# A nanobody against a bacterial tetratricopeptide repeat protein

The starting design is a nanobody that sits against the N-terminal region of a bacterial tetratricopeptide repeat protein. The structures and binding outcomes described here all come from computation, and none has been measured.

Target: MIKTDPENALFHYMLGLEYLKAEHSGKAVEPLRESIRIKPDYSAAYRELGKALEKEEQTSEAIEIYEKGIDVAEEQGDLQTAKEMRVFVKRLHKK

Starting nanobody: QVQLQESGGGLVQPGGSLRLSCAASGSISNIILSGWYRQAPGKQRELVAAIILSGITAYADSVKGRFTISRDNAKNTVYLQMNSLKPEDTAVYYCTAYDVRTEVLYWGQGTQVTVSS

In silico complex, binder last:
Amino acid sequence: MIKTDPENALFHYMLGLEYLKAEHSGKAVEPLRESIRIKPDYSAAYRELGKALEKEEQTSEAIEIYEKGIDVAEEQGDLQTAKEMRVFVKRLHKK
Amino acid sequence: QVQLQESGGGLVQPGGSLRLSCAASGSISNIILSGWYRQAPGKQRELVAAIILSGITAYADSVKGRFTISRDNAKNTVYLQMNSLKPEDTAVYYCTAYDVRTEVLYWGQGTQVTVSS
């Protein structure tokens, strides 16, 4: 039984990441959304949610999530993560 | 059922190191995520380190660069190497394991780490 706690965002992020690594992208979506709900400034969670949505062929939503994530990453000073998501958005617009 | 037993806690001076161990037993075949929480007196529990089945790790900002989580699958044991310890790291440390089939997060009994002169 999972208990709610203040650091639960990291737990949900890692669960989502495990589902992505296991090629279960559909199962990754909800944990990654939960991670963002708990910690809205968690830049890496936006990147991974965008990847999960891309693999689920939800391209429009993936772009929305990446664009939100770019803003968040820049606010947090996480310029590397922002750069990665800009590349992903640019790639998705060329499709 | 999953049983988790922590060991390796103790008293250490600031700047010192400790290695915590967490041995898992029981029905462990569906554990996909392991982690270490800590709780200082009067504070909320916090997840400080986690490792997933694929071997990827992540850490709370407060311990990045100082703590390393690792896993030995042959021994069903997860480790937390704690370096450059600070008084602020004083807490009870709890090992956890998440079973994907039952959706239960299992907890150990905890091991005390005290960082003091």
């Amino acid at each position: 039984m999972i208990k709610t706690d203040p650091e639960n965002a990291l737990f949900h992020y890692m669960l989502g990441l495990e589902y992505l690594k296991a090629e279960h992208s559909g199962k990754a979506v909800e944990p990654l959304r939960e991670s963002i709900r708990i910690k809205p400034d968690y830049s890496a969670a936006y990147r991974e949610l965008g990847k999960a949505l891309e693999k689920e062929e939800q391209t429009s939503e993936a772009i929305e999530i990446y664009e939100k994530g770019i803003d968040v990453a820049e606010e947090q000073g996480d310029l590397q993560t922002a750069k990665e998501m800009r590349v992903f958005v640019k790639r998705l617009h060329k499709k | 059922q999953v049983q988790l037993q922590e060991s390796g806690g103790g008293l250490v001076q600031p700047g010192g190191s400790l290695r915590l161990s967490c041995a898992a037993s029981g029905s462990i075949s569906n554990i996909i995520l392991s982690g270490w929480y800590r709780q200082a007196p009067g504070k909320q529990r916090e997840l400080v380190a986690a490792i997933i089945l694929s071997g990827i790790t992540a850490y709370a900002d407060s311990v990045k660069g100082r703590f390393t989580i690792s896993r030995d699958n042959a021994k069903n044991t997860v480790y937390l190497q704690m370096n450059s310890l600070k008084p602020e790291d004083t807490a009870v440390y709890y090992c956890t394991a998440y079973d994907v089939r039952t959706e239960v997060l299992y907890w150990g009994q905890g091991t005390q780490v005290t960082v003091s002169s």

Numbering is sequential along each chain and follows no antibody scheme. The binder's I32, L33, L47, I52 and Y98 cover a helical patch formed by the target's L10, F11, M14, L15, L17 and E18. The backbone of binder residues L53 and S54 hydrogen-bonds to that E18. Each variant is built on the current lead and compared with it.

## I52Y

The binder's I52, in CDR2, rests against the target's M14, L17 and E18. From what the model says, I52Y likely weakens binding severely. The variant cannot be placed reliably, perhaps because the ring is too large for the space isoleucine fills.

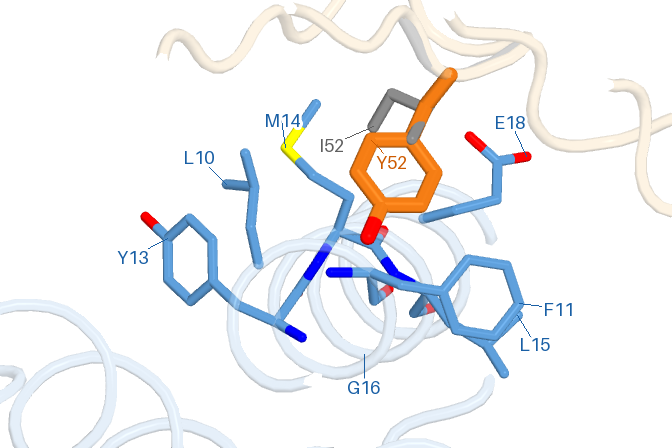
I52Y laid onto the earlier design's pose near target M14, L15 and E18, with the old side chain gray, the new one orange and target residues blue. These views use one predicted model apiece and draw its polar contacts as dashes; only those that persist from model to model count as bonds in the text.

## I56Y

Further along CDR2, I56 lies against the target's L17 and K21. Per the model, I56Y probably improves recognition, and it becomes the current lead. Tyrosine keeps both contacts and hydrogen-bonds to K21, while binder S54 gains a hydrogen bond to target E18. A ring with a polar tip plausibly suits lysine, whose greasy stem ends in a charge.

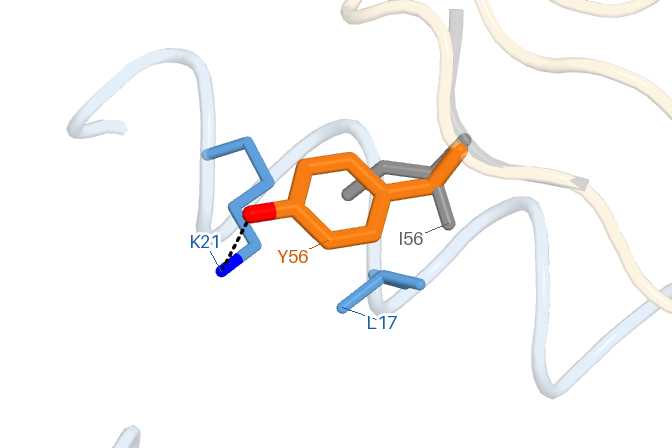
I56Y with target L17 and K21.

## V100R

In CDR3, the binder's V100 contacts the target's Y19. The V100R change increases predicted affinity and is carried forward. Arginine stays against Y19, and binder I32 now reaches that ring too. A favorable interaction between cation and aromatic ring may outweigh repulsion from the target's nearby K27.

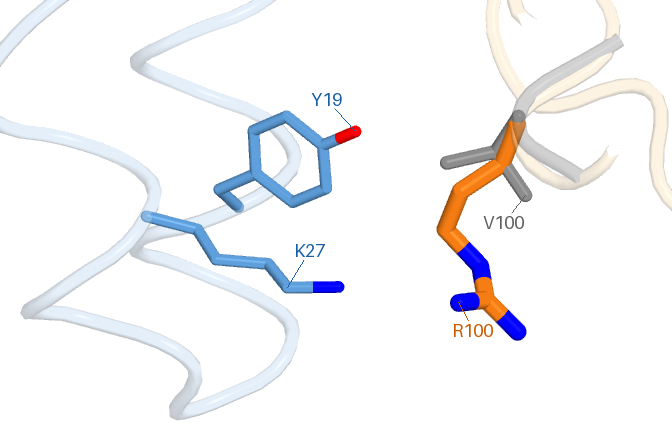
V100R with target Y19 and K27.

## Y106Q

The binder's Y106, also in CDR3, leans on the target's M1. With Y106Q, computed binding is level with the current lead, which stays. Glutamine makes no lasting contact, suggesting that the very tip of the target's chain contributes little.

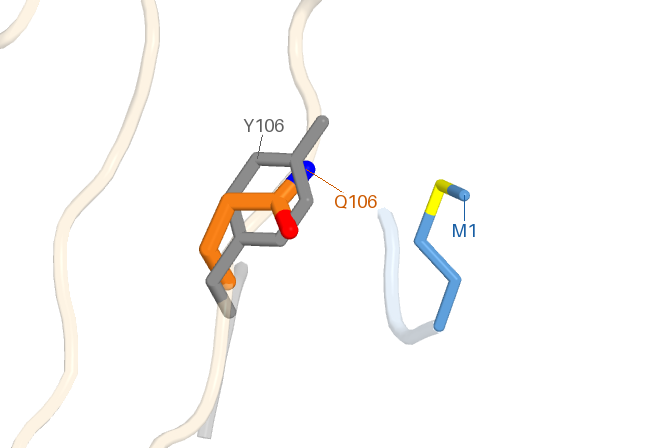
Y106Q with target M1.

## I52N

This variant puts asparagine in place of the binder's I52, which meets target M14, L17 and E18. It is predicted to underperform the current lead badly, and the model finds no convincing placement. Asparagine is close to isoleucine in size, so the likely trouble is a polar amide against nonpolar neighbors.

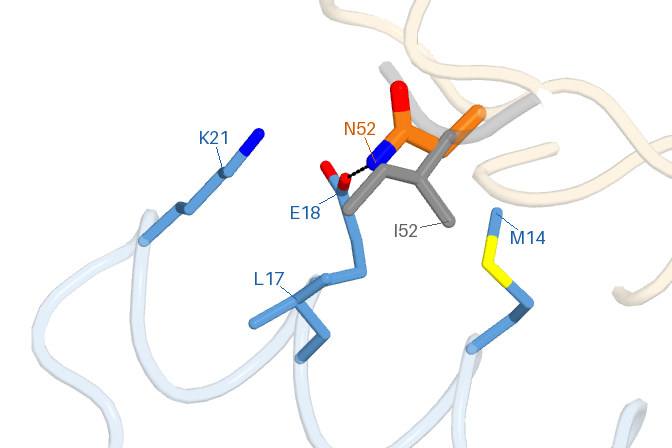
I52N with target M14, L17, E18 and K21.

## I51F

The binder's I51, in CDR2, only grazes the target's M14. The model says I51F likely has no real effect on binding, and it is not kept. Phenylalanine has no persistent target contact, though binder W107 picks up target I2. Position 51 probably faces mostly away from the interface.

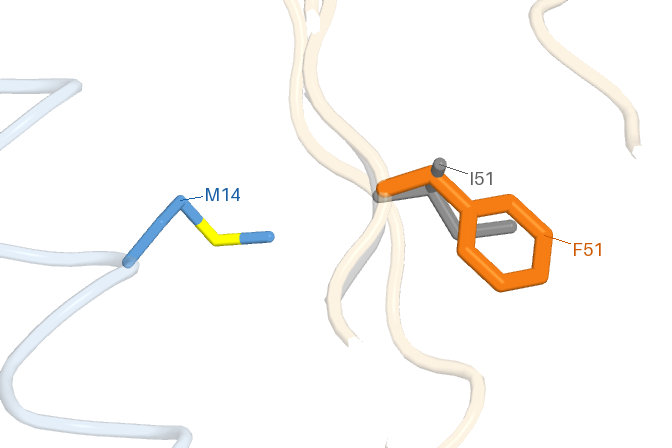
I51F with target M14.

## E103W

In CDR3, the binder's E103 brushes the target's K3. Per the model, E103W probably impairs recognition severely. No dependable binding arrangement emerges, and so faint an original contact does not explain why. Tryptophan might disturb the loop's shape, or the lost negative charge might matter.

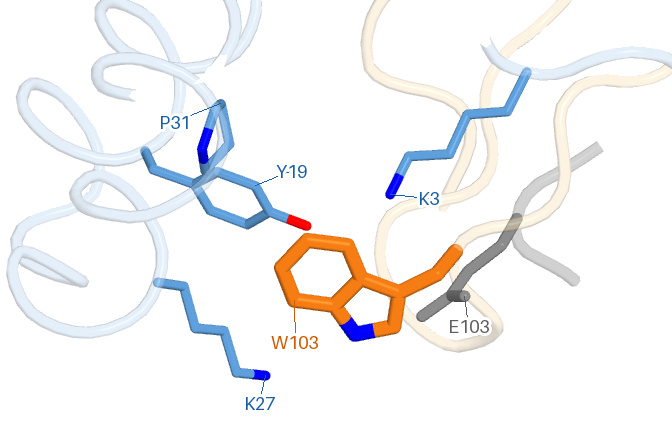
E103W with target K3, Y19, K27 and P31.

## L105N

The binder's L105, in CDR3, forms backbone hydrogen bonds with the target's I2 and K3 and sits against F11. The L105N change leaves predicted affinity about the same and is not adopted. The hydrogen bonds disappear and asparagine only skims F11, so these contacts appear dispensable.

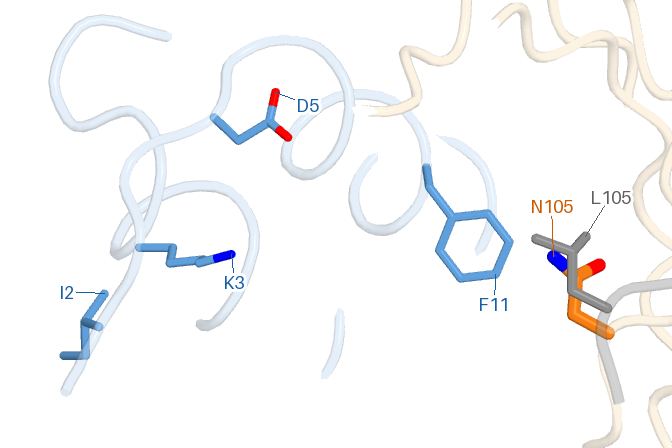
L105N with target I2, K3, D5 and F11.

## Y106K

Here lysine replaces the binder's Y106, the residue touching target M1. Modelled binding is flat against the current lead, which again stays. Like glutamine, lysine fails to engage the target, consistent with a tolerant position at the rim.

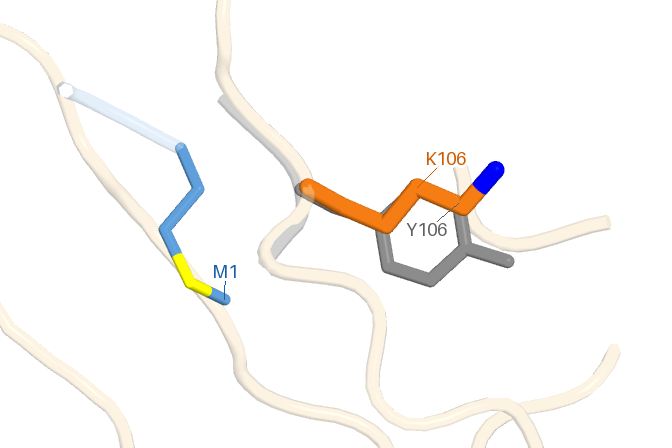
Y106K with target M1.

## R100M

The binder's R100 lies on the target's Y19, close to K27. R100M is predicted to underperform the current lead. Methionine hardly reaches Y19, and binder L53 loses its backbone hydrogen bond to target E18, although binder W107 gains target I2. With both valine and methionine trailing arginine, the charged, flat head seems worth more here than a purely nonpolar chain.

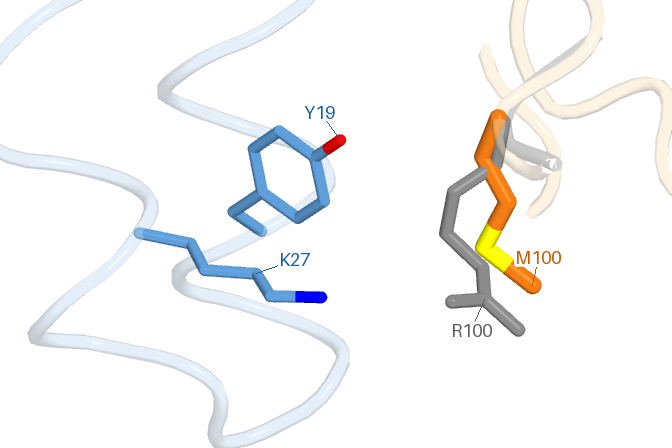
R100M with target Y19 and K27.

## Y59L

At the end of CDR2, the binder's Y59 makes glancing contact with the target's L10. From what the model says, Y59L likely leaves binding unchanged, and it is set aside. Leucine is just as marginal against L10, so the ring probably adds little.

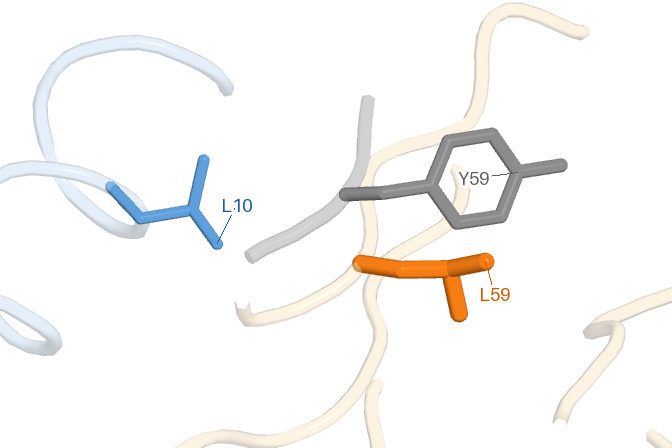
Y59L with target L10.

## I32S

In CDR1, the binder's I32 nestles against the target's E18 and Y19. Per the model, I32S probably impairs recognition. Serine keeps E18 but loses Y19, and binder S54 gives up its hydrogen bonds to E18. Isoleucine's bulk may both cover the tyrosine and hold the glutamate where CDR2 can reach it.

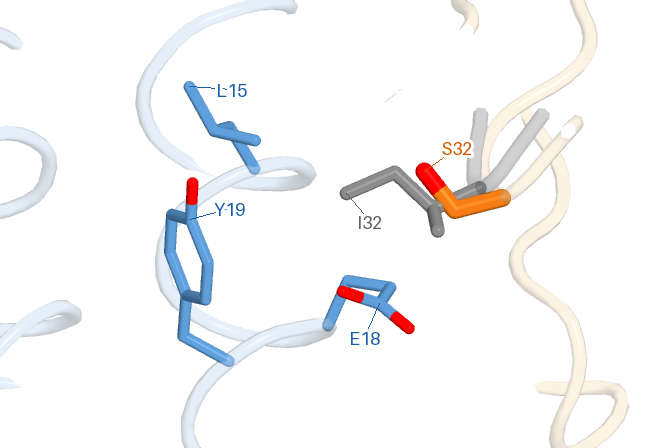
I32S with target L15, E18 and Y19.

## I52S

Serine now replaces the binder's I52 beside target M14, L17 and E18. The change sharply decreases predicted affinity. Serine touches and hydrogen-bonds to E18 but abandons M14 and L17, and binder L53 loses its backbone bond to E18. The new polar contact seems a poor trade for nonpolar packing.

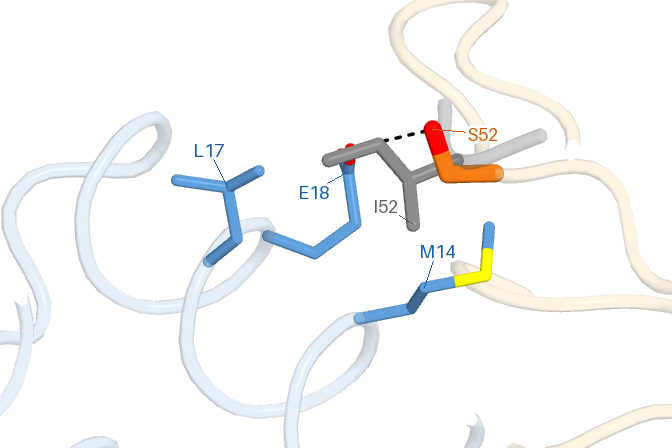
I52S with target M14, L17 and E18.

## I52T

Threonine shares the branching of the binder's I52, which spans target M14, L17 and E18. With I52T, computed binding is far below the current lead. Threonine retains M14 and E18 and hydrogen-bonds to the latter, but the L17 contact and binder L53's backbone bond are lost. Taken with tyrosine, asparagine and serine, this suggests the site needs both isoleucine's size and its nonpolar character.

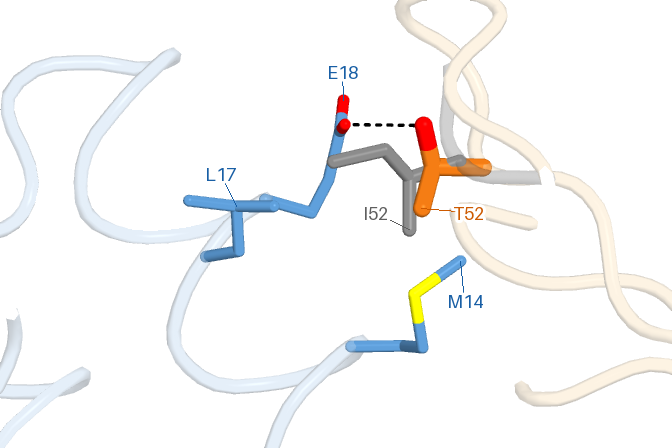
I52T with target M14, L17 and E18.

## A58G

The binder's A58, in CDR2, sits against the target's L10 and M14. A58G is predicted to outperform the current lead and takes its place. Glycine only brushes those residues, while binder W107 contacts target I2. That contact also appeared with I51F and R100M without a net gain, so the contacts do not explain the result. Removing the methyl group may let the surfaces settle more comfortably.

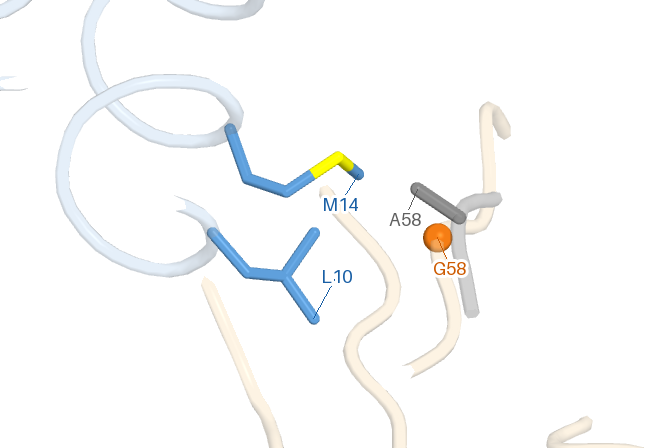
A58G with target L10 and M14.

## D99S

The binder's D99, in CDR3, has no regular contact with the target. The model says D99S likely makes no difference to binding, and it is not kept. Serine stays clear of the target too, so this charge appears unimportant for recognition.

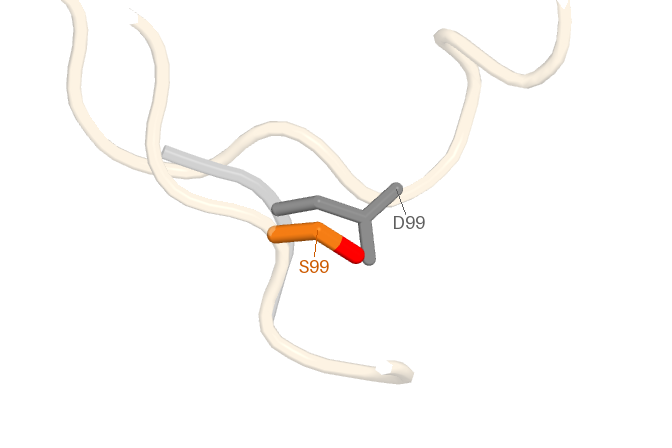
D99S, with no target residue near enough to be drawn.

## L105V

In the current lead, the binder's L105 touches target F11 and forms a backbone hydrogen bond with target I2. Per the model, L105V probably leaves recognition intact, and the lead is unchanged. Valine keeps F11 but loses the hydrogen bond, which, as with asparagine, seems to cost little.

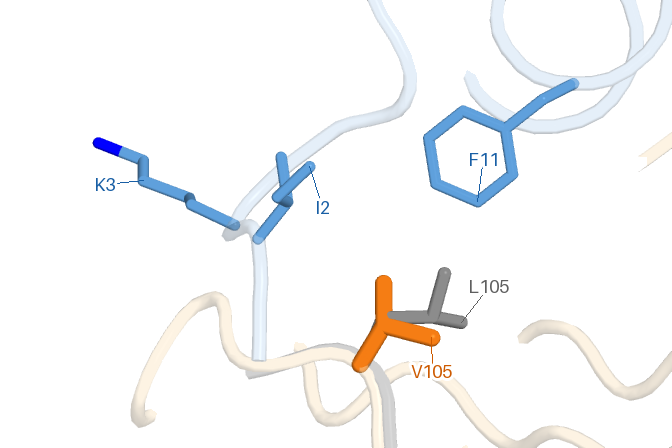
L105V with target I2, K3 and F11.

## The final design

The best design carries I56Y, V100R and A58G. It is predicted to bind far better than the starting nanobody, with moderate confidence in the modelled interface.

Final nanobody: QVQLQESGGGLVQPGGSLRLSCAASGSISNIILSGWYRQAPGKQRELVAAIILSGYTGYADSVKGRFTISRDNAKNTVYLQMNSLKPEDTAVYYCTAYDRRTEVLYWGQGTQVTVSS

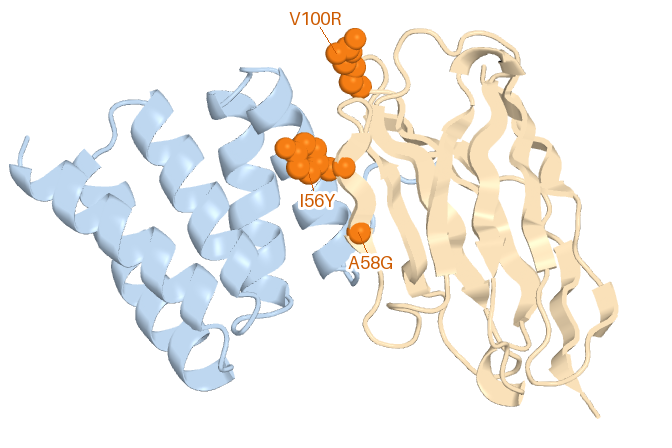
The final complex, with the target pale blue, the binder pale orange and the side chains that differ from the start as orange spheres.

## What this target wants

The predictions favor a close nonpolar fit to the target's helical patch, with hydrogen bonds to E18 and K21 alongside. Binder position 52 needs isoleucine against M14 and L17, since the larger or more polar replacements all fare far worse. Position 32 prefers isoleucine to serine, and the L53 and S54 bonds to E18 are worth preserving. Binder L33, L47 and Y98 cover the rest of the patch around F11, although they were never varied.

Around that core, the model favors tyrosine at 56 against L17 and K21, glycine at 58, and arginine at 100, though the arginine is not among the final model's main contacts. Binder positions 51, 59, 99, 105 and 106 tolerate the changes tried without benefiting. The predictions argue against tryptophan at 103, and against giving up nonpolar packing at 52 for a hydrogen bond.